# Mutating a minibinder against a bacterial four helix bundle protein

The target is a four helix bundle protein from the bacterial candidate phyla, and the sequence used here may be just one domain of it. Its binding site takes in a largely hydrophobic stretch near the N-terminus and a helical surface where aromatic side chains sit among charged and polar ones.

Target sequence: MNKGFSSLGNILKGQKSIKPPAYQWQDLALEVIKELNIPNFKRNSVFKVCKENSRDYIEKCLNDTKELAKEGEQWKYFFKLISNK

The starting design, a 93-residue helical minibinder: SNMTKEELKQDLMEAFAVLGKKNGIVLLSKLSDEPFDEENQMESLSKILDKLIKEKQYDKIINSFKEVLEDAGYEEKYVDAFITTLKMMIAAL

Folding the sequences together gives this model.
Amino acid sequence: MNKGFSSLGNILKGQKSIKPPAYQWQDLALEVIKELNIPNFKRNSVFKVCKENSRDYIEKCLNDTKELAKEGEQWKYFFKLISNK
Amino acid sequence: SNMTKEELKQDLMEAFAVLGKKNGIVLLSKLSDEPFDEENQMESLSKILDKLIKEKQYDKIINSFKEVLEDAGYEEKYVDAFITTLKMMIAAL
């Protein structure tokens, strides 16, 4: 960028280290989205619940959803289980 | 004006490349309700940004980048510098 602005990418590269644990909930969230075919408009809700809850709890809700919601929209059942905590 | 829409788009795409694949998927998910190809993130981003800039949805761009940077673990001073610079670029269009 040559027009008097700092490069946005170079600003980010200025930070020498980034704390790795923030990425673990993202992996779990992407797994849930894939396995339950989460509609795109609900993806941010999945990110939030995965960030705010333990991995073990989210995995239990995911597995329960897959076993119990065979005749309905699995993603709605999943969020119902999360909200009943 | 000191900034063109294409220059803004290209700077955002270069910043996106710094984030890595997982943060990239999260950011694309925040920028668009439409499906995208997780294996062709830069092409997907290019199309999404064309639409958002054409429709002047700059707040969506700003807020989505801010949230992803915060969740990725960037310190406040880097997030603030990024967002301030992005807002100045948008104002210079």

All the structures and binding effects below were computed, and none was measured in a lab. A script chose the mutations, making each variant from the best design so far.

## The rim and centre of the hydrophobic patch

M88Q changed a methionine in binder helix 5 that lay against target Phe5. The variant showed essentially unchanged predicted binding and was not kept. Glutamine rested on the same ring, probably because its methylene groups can stand in for part of a methionine.

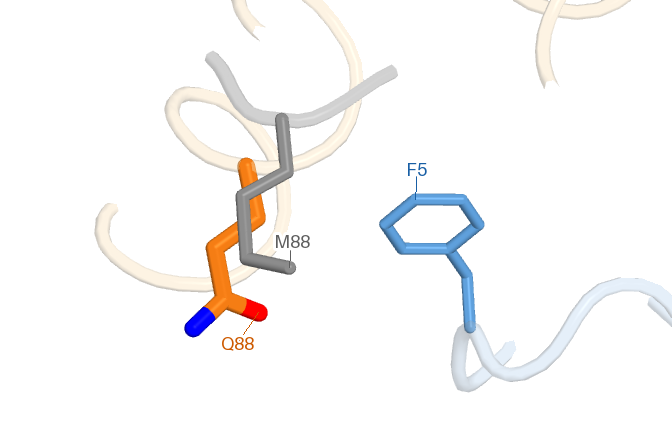
M88Q beside target Phe5, with the old side chain in gray, the new one in orange and the target in blue. These views use one predicted model apiece and draw its polar contacts as dashes; the text counts only contacts that most of the models share.

A72K replaced an alanine in binder helix 4 whose backbone hydrogen-bonded to target Tyr23. With lysine there, the binder was expected to grip about as tightly as before, so alanine stayed. Lys72 lacked that bond and only grazed target Ile18, suggesting that the bond contributed little.

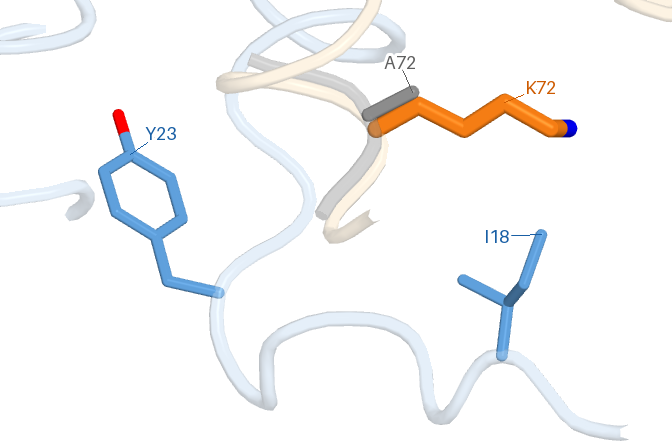
A72K with target Ile18 and Tyr23.

L12P, A15I and Y74M came together. Binder Leu12 and Ala15, in helix 1, both touched target Leu8, while the binder's loop residue Tyr74 lay against target Leu12, Gln15 and Ile18. The set appeared to impair modelled binding and was dropped. The binder could not be placed reliably, so there were no new contacts to read. Proline tends to break helices, isoleucine might crowd an alanine's space, and methionine lacks tyrosine's flat ring, so any of them could have contributed.

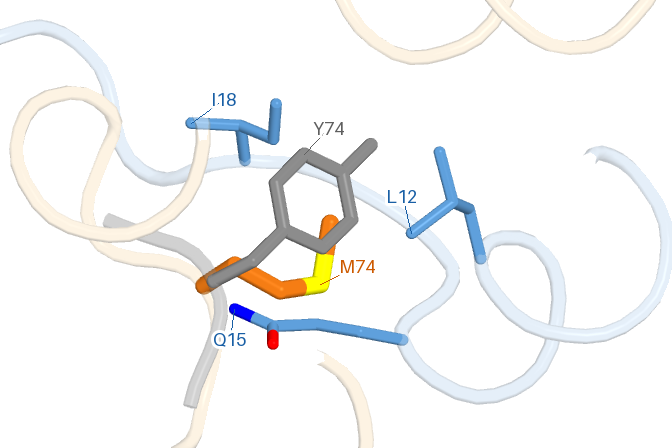
Y74M with target Leu12, Gln15 and Ile18.

The next variant combined D11F, V26M and K30Q. In binder helix 1, Asp11 touched target Ser7 and Leu8 and hydrogen-bonded to the latter's backbone. In helix 2, Val26 leaned on target Phe47 and Lys30 just reached target Asn44. Predicted affinity fell sharply, and the starting design stood. No dependable model of the complex emerged. A bulky ring close to the target backbone is one possible cause, but it cannot be separated from the other mutations.

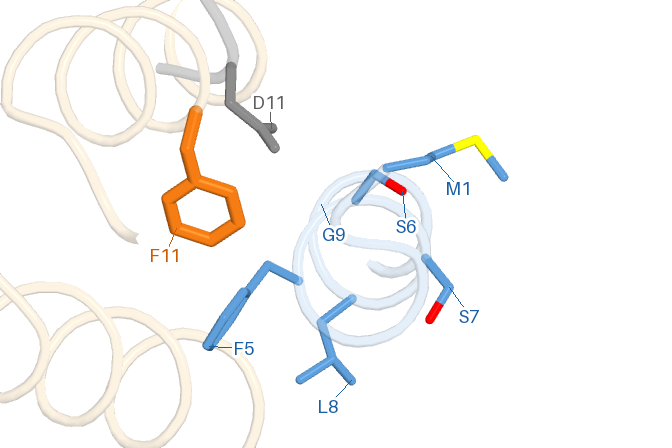
D11F with target Met1 and the stretch from Phe5 to Gly9.

M89S shortened a residue in binder helix 5 that spanned target Phe5 and Leu8. This variant showed about the same computed binding and was set aside. Ser89 made no lasting contact, and binder Met3, Met88 and Ala92 all came away from target Phe5. Meanwhile, binder Tyr78 and Ala81 met target Ile11, and binder Asp11 bonded to the backbone of target Ser7, which may have offset the losses.

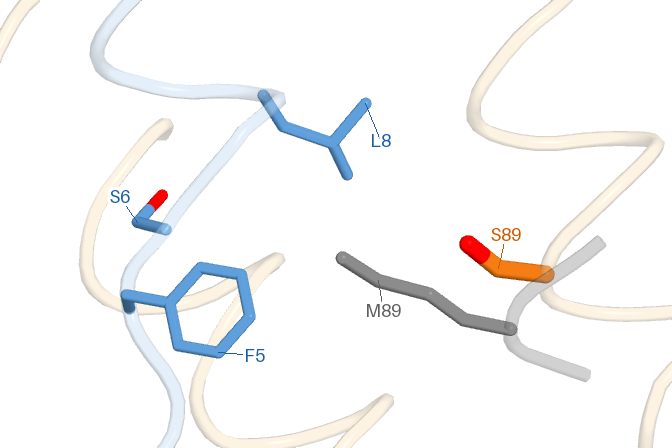
M89S with target Phe5, Ser6 and Leu8.

## The Phe47 face and the hydrophobic patch

V26I added a carbon to the valine in binder helix 2 that touched target Phe47. Once it was made, the binder was predicted to grip more tightly, and this became the best design so far. Ile26 kept the Phe47 contact and also reached target Gln26, which gained a hydrogen bond from the backbone of binder Asp71. Isoleucine probably filled the space better while preserving valine's branched shape.

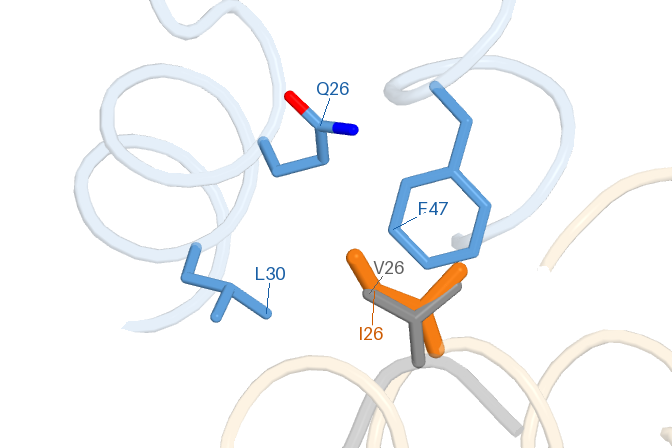
V26I with target Gln26, Leu30 and Phe47.

On that background came L12F, E75K and F82H. Binder Leu12 touched target Leu8, the loop residue Glu75 met target Gln15 through packing and a backbone hydrogen bond, and Phe82 in helix 5 covered target Leu8 and Leu12. The combination appeared to weaken predicted binding and was discarded. Phe12 still reached target Leu8, but Lys75 hardly met Gln15. His82 lay against target Ile11 and Leu12 and bonded to the latter's backbone, while binder Leu69 lost target Leu12. A polar ring among hydrophobic residues and a looser hold on Gln15 are both plausible costs.

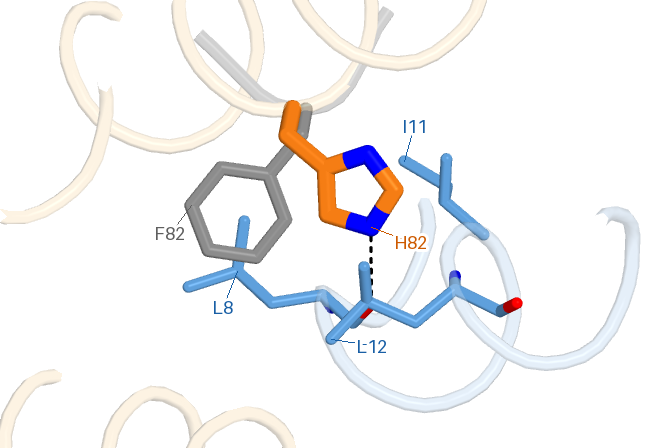
F82H with target Leu8, Ile11 and Leu12.

P35H altered a binder loop proline that only brushed target Asn40. Computed affinity held, and proline was retained. Histidine made equally little contact, so the position seems peripheral.

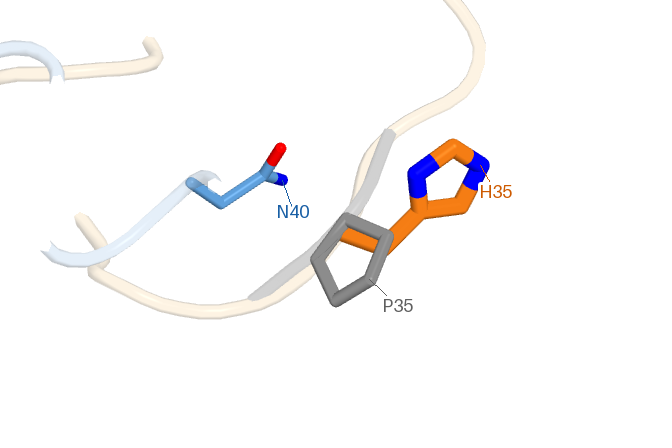
P35H beside target Asn40.

K30Y put a ring in binder helix 2, where lysine had skimmed target Asn44. The variant showed no real change in predicted binding and was not carried forward. Yet Tyr30 lay against target Asn44 and Phe47 and hydrogen-bonded to target Lys51, while binder Glu7 and Glu67 gained salt bridges to target Lys3 and Lys51, respectively. The contacts do not explain why this brought no benefit.

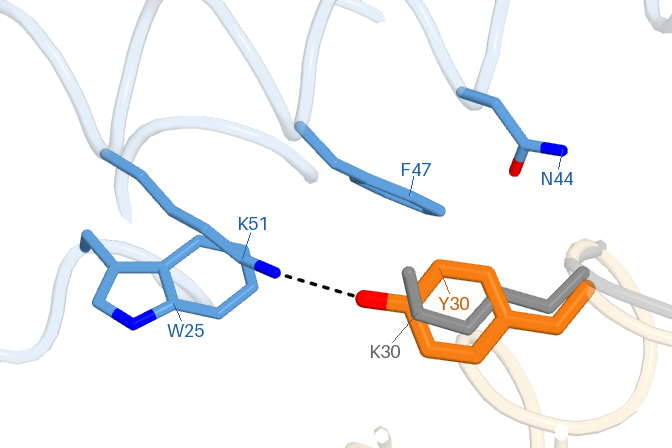
K30Y with target Trp25, Asn44, Phe47 and Lys51.

K22L, E34D and F82I were tried together. Binder Lys22, in helix 2, formed a salt bridge with target Asp27, hydrogen-bonded to Gln24 and lay along Gln26 and Leu30. The loop backbone of binder Glu34 bonded to target Asn40, and binder Phe82 covered target Leu8 and Leu12. With these mutations, the binder was expected to grip more loosely than the best design so far, and none was kept. Asp34 preserved the backbone bond, and Ile82 touched target Leu8, Ile11 and Leu12. Leu22 still met target Asp27 and Leu30 but could not supply lysine's polar interactions, a likely though unproven source of the decline.

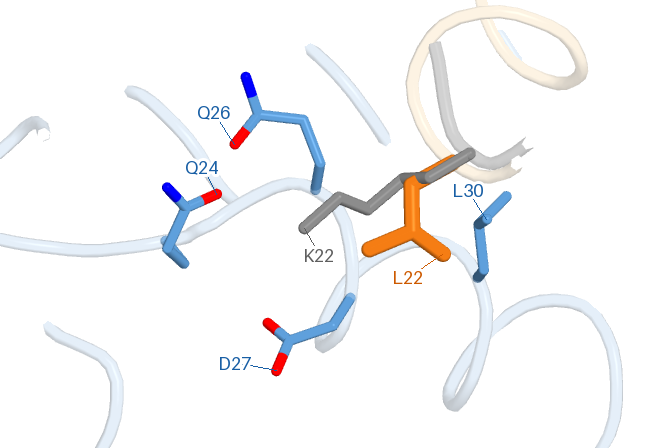
K22L with target Gln24, Gln26, Asp27 and Leu30.

D11S, L69F and F82V all faced the hydrophobic patch. Binder Asp11 touched target Leu8 and bonded to its backbone, Leu69 in helix 4 touched target Leu12, and Phe82 contacted both leucines. As a result of the three mutations, predicted affinity rose greatly, and they joined V26I in the best design so far.

Ser11 stayed against target Leu8 without the hydrogen bond, Phe69 sat on target Leu12, and Val82 met target Ile11 and Leu12. Binder Leu12 and Leu86 drew back from target Leu8, as did binder Thr85 from target Ile11. Farther off, binder Lys30 gained a hydrogen bond to target Asn44 and contact with Phe47. Enlarging position 69 while shrinking 82 may have let the binder seat better across the site, although no single mutation can be credited.

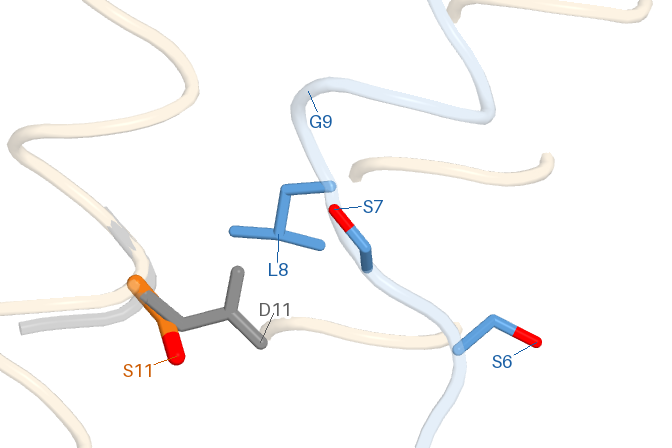
D11S with target Ser6, Ser7, Leu8 and Gly9.

## The binder's loops and their neighbours

N2Y, K30Y and K77E came next. Binder Asn2, in the N-terminal loop, grazed target Phe5, Lys30 now engaged target Asn44 and Phe47, and Lys77 in helix 5 had no regular partner on the target. The set appeared to have no effect on modelled binding and was left behind. Neither Tyr2 nor Glu77 settled on the target, and binder Gly73 lost its backbone bond to target Gln15. Tyr30 stayed on target Phe47 and bonded to Lys51 in place of Asn44, possibly an even trade.

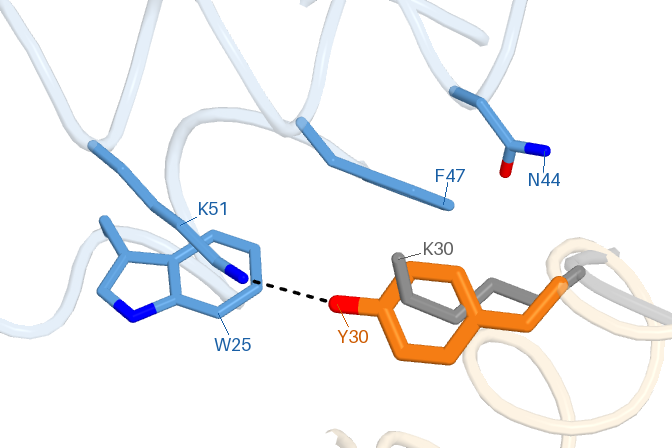
K30Y with target Trp25, Asn44, Phe47 and Lys51.

S32E and D33E changed the loop after binder helix 2, and L86S changed helix 5. Ser32 had no persistent target contact, Asp33 rested on target Phe41, and Leu86 scarcely reached target Leu8. Predicted affinity stayed level, so these were not adopted. Glu32 and Ser86 remained on the sidelines, while Glu33 kept Phe41 and added a hydrogen bond between their backbones. Binder Glu14 bonded to target Ser7, and binder Ala92 left target Phe5. These small shifts may have cancelled out.

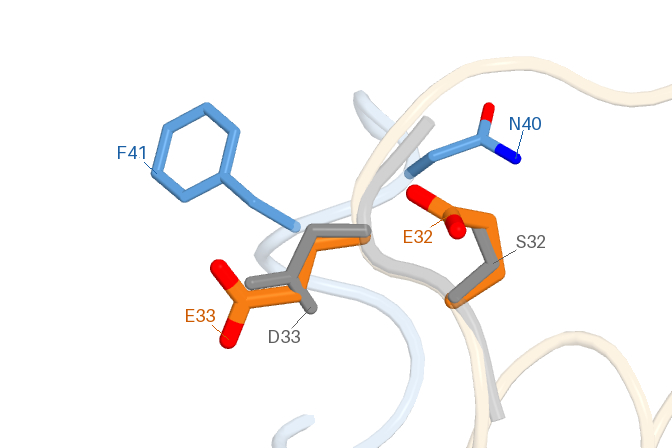
D33E and S32E with target Asn40 and Phe41.

D33S, E34K and Y74M altered two binder loops. Asp33 touched target Phe41, the Glu34 backbone bonded to target Asn40, and Tyr74 lay against target Leu12, Gln15 and Ile18. The variant showed greatly reduced predicted binding and was rejected. Its position on the target was too uncertain to interpret. Losing the tyrosine ring could have mattered, as could making an acidic loop more positive near target Arg43.

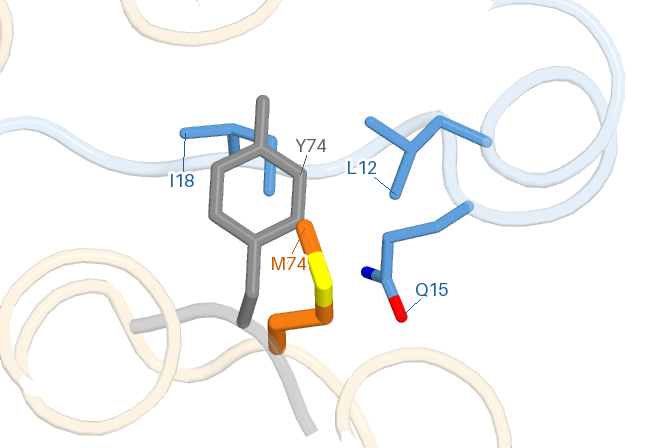
Y74M with target Leu12, Gln15 and Ile18.

M3L, P35Y and G73F also fell in binder loops. Met3 touched target Phe5, Pro35 brushed target Asn40, and the Gly73 backbone bonded to target Gln15. Once these were made, the modelled grip was looser, and they were dropped. All three new residues kept their predecessors' contacts, so the local picture offers no explanation. Elsewhere, binder Lys30 lost target Asn44 and Phe47, while the backbone of binder Ser29 picked up Asn44. Replacing glycine or proline can reshape a loop, which might have shifted helix 2.

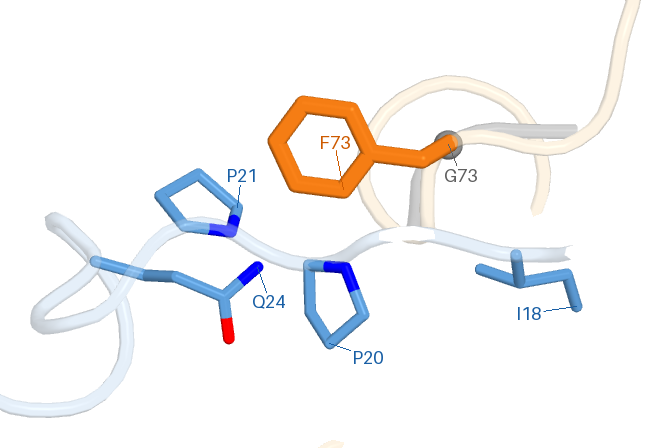
G73F with target Ile18, Pro20, Pro21 and Gln24.

E7Y and A15M, in binder helix 1, were combined with Y74R. Glu7 had only fringe contact with target Lys3, Ala15 touched target Leu8, and Tyr74 spanned target Leu12, Gln15 and Ile18. The mutations appeared to impair computed binding and were not kept. Tyr7 reached target Met1 and Phe5, and Met15 touched target Leu8 and Leu12. Arg74 retained target Gln15 and bonded to the backbone of target Leu12, but no longer packed against that leucine or Ile18. Nearby, binder Gly73 and Tyr78 lost their hydrogen bonds to target Gln15 and Gly14. Disruption around this loop probably outweighed the packing gained elsewhere.

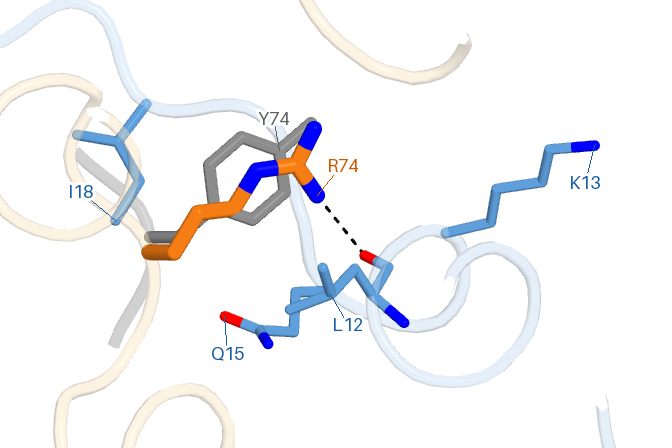
Y74R with target Leu12, Lys13, Gln15 and Ile18.

## The whole interface

The best design overall carried D11S, V26I, L69F and F82V. It was predicted to bind far better than the starting design, with a confidently modelled interface.

Final sequence: SNMTKEELKQSLMEAFAVLGKKNGIILLSKLSDEPFDEENQMESLSKILDKLIKEKQYDKIINSFKEVFEDAGYEEKYVDAVITTLKMMIAAL

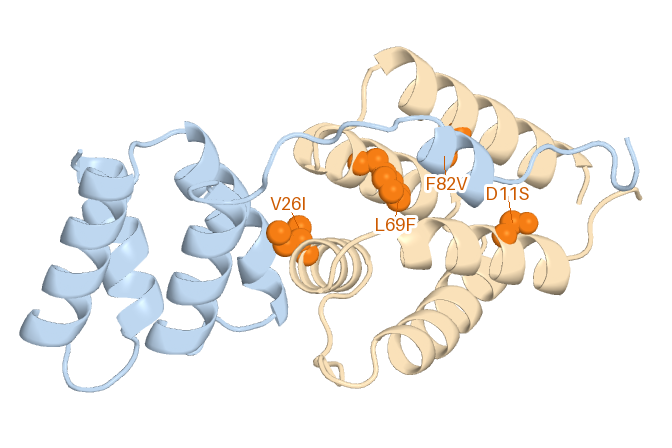
The final complex, with the target in pale blue, the binder in pale orange and the side chains that differ from the start as orange spheres.

The predictions favor a binder that covers target Leu8, Ile11 and Leu12 with well-fitted, mostly nonpolar side chains. The best combination was a small serine at binder position 11, an aromatic ring at 69 and a compact valine at 82. Against target Gln26 and Phe47, they favor isoleucine at binder position 26, the only gain traced to a single mutation.

They also support keeping binder Tyr74 against target Leu12, Gln15 and Ile18, along with the hydrogen bonds around its loop, and a positive charge at binder position 22 opposite target Asp27. Every variant that replaced Tyr74 or Lys22 had weaker predicted binding, though other mutations were always present. With the same caveat, the predictions argue against proline in binder helix 1, a large ring at 11, a polar ring at 82 and a positive charge at 34. Binder positions 30, 35, 72, 88 and 89 each tolerated a single mutation without benefit, so added contacts alone were no guarantee of tighter predicted binding.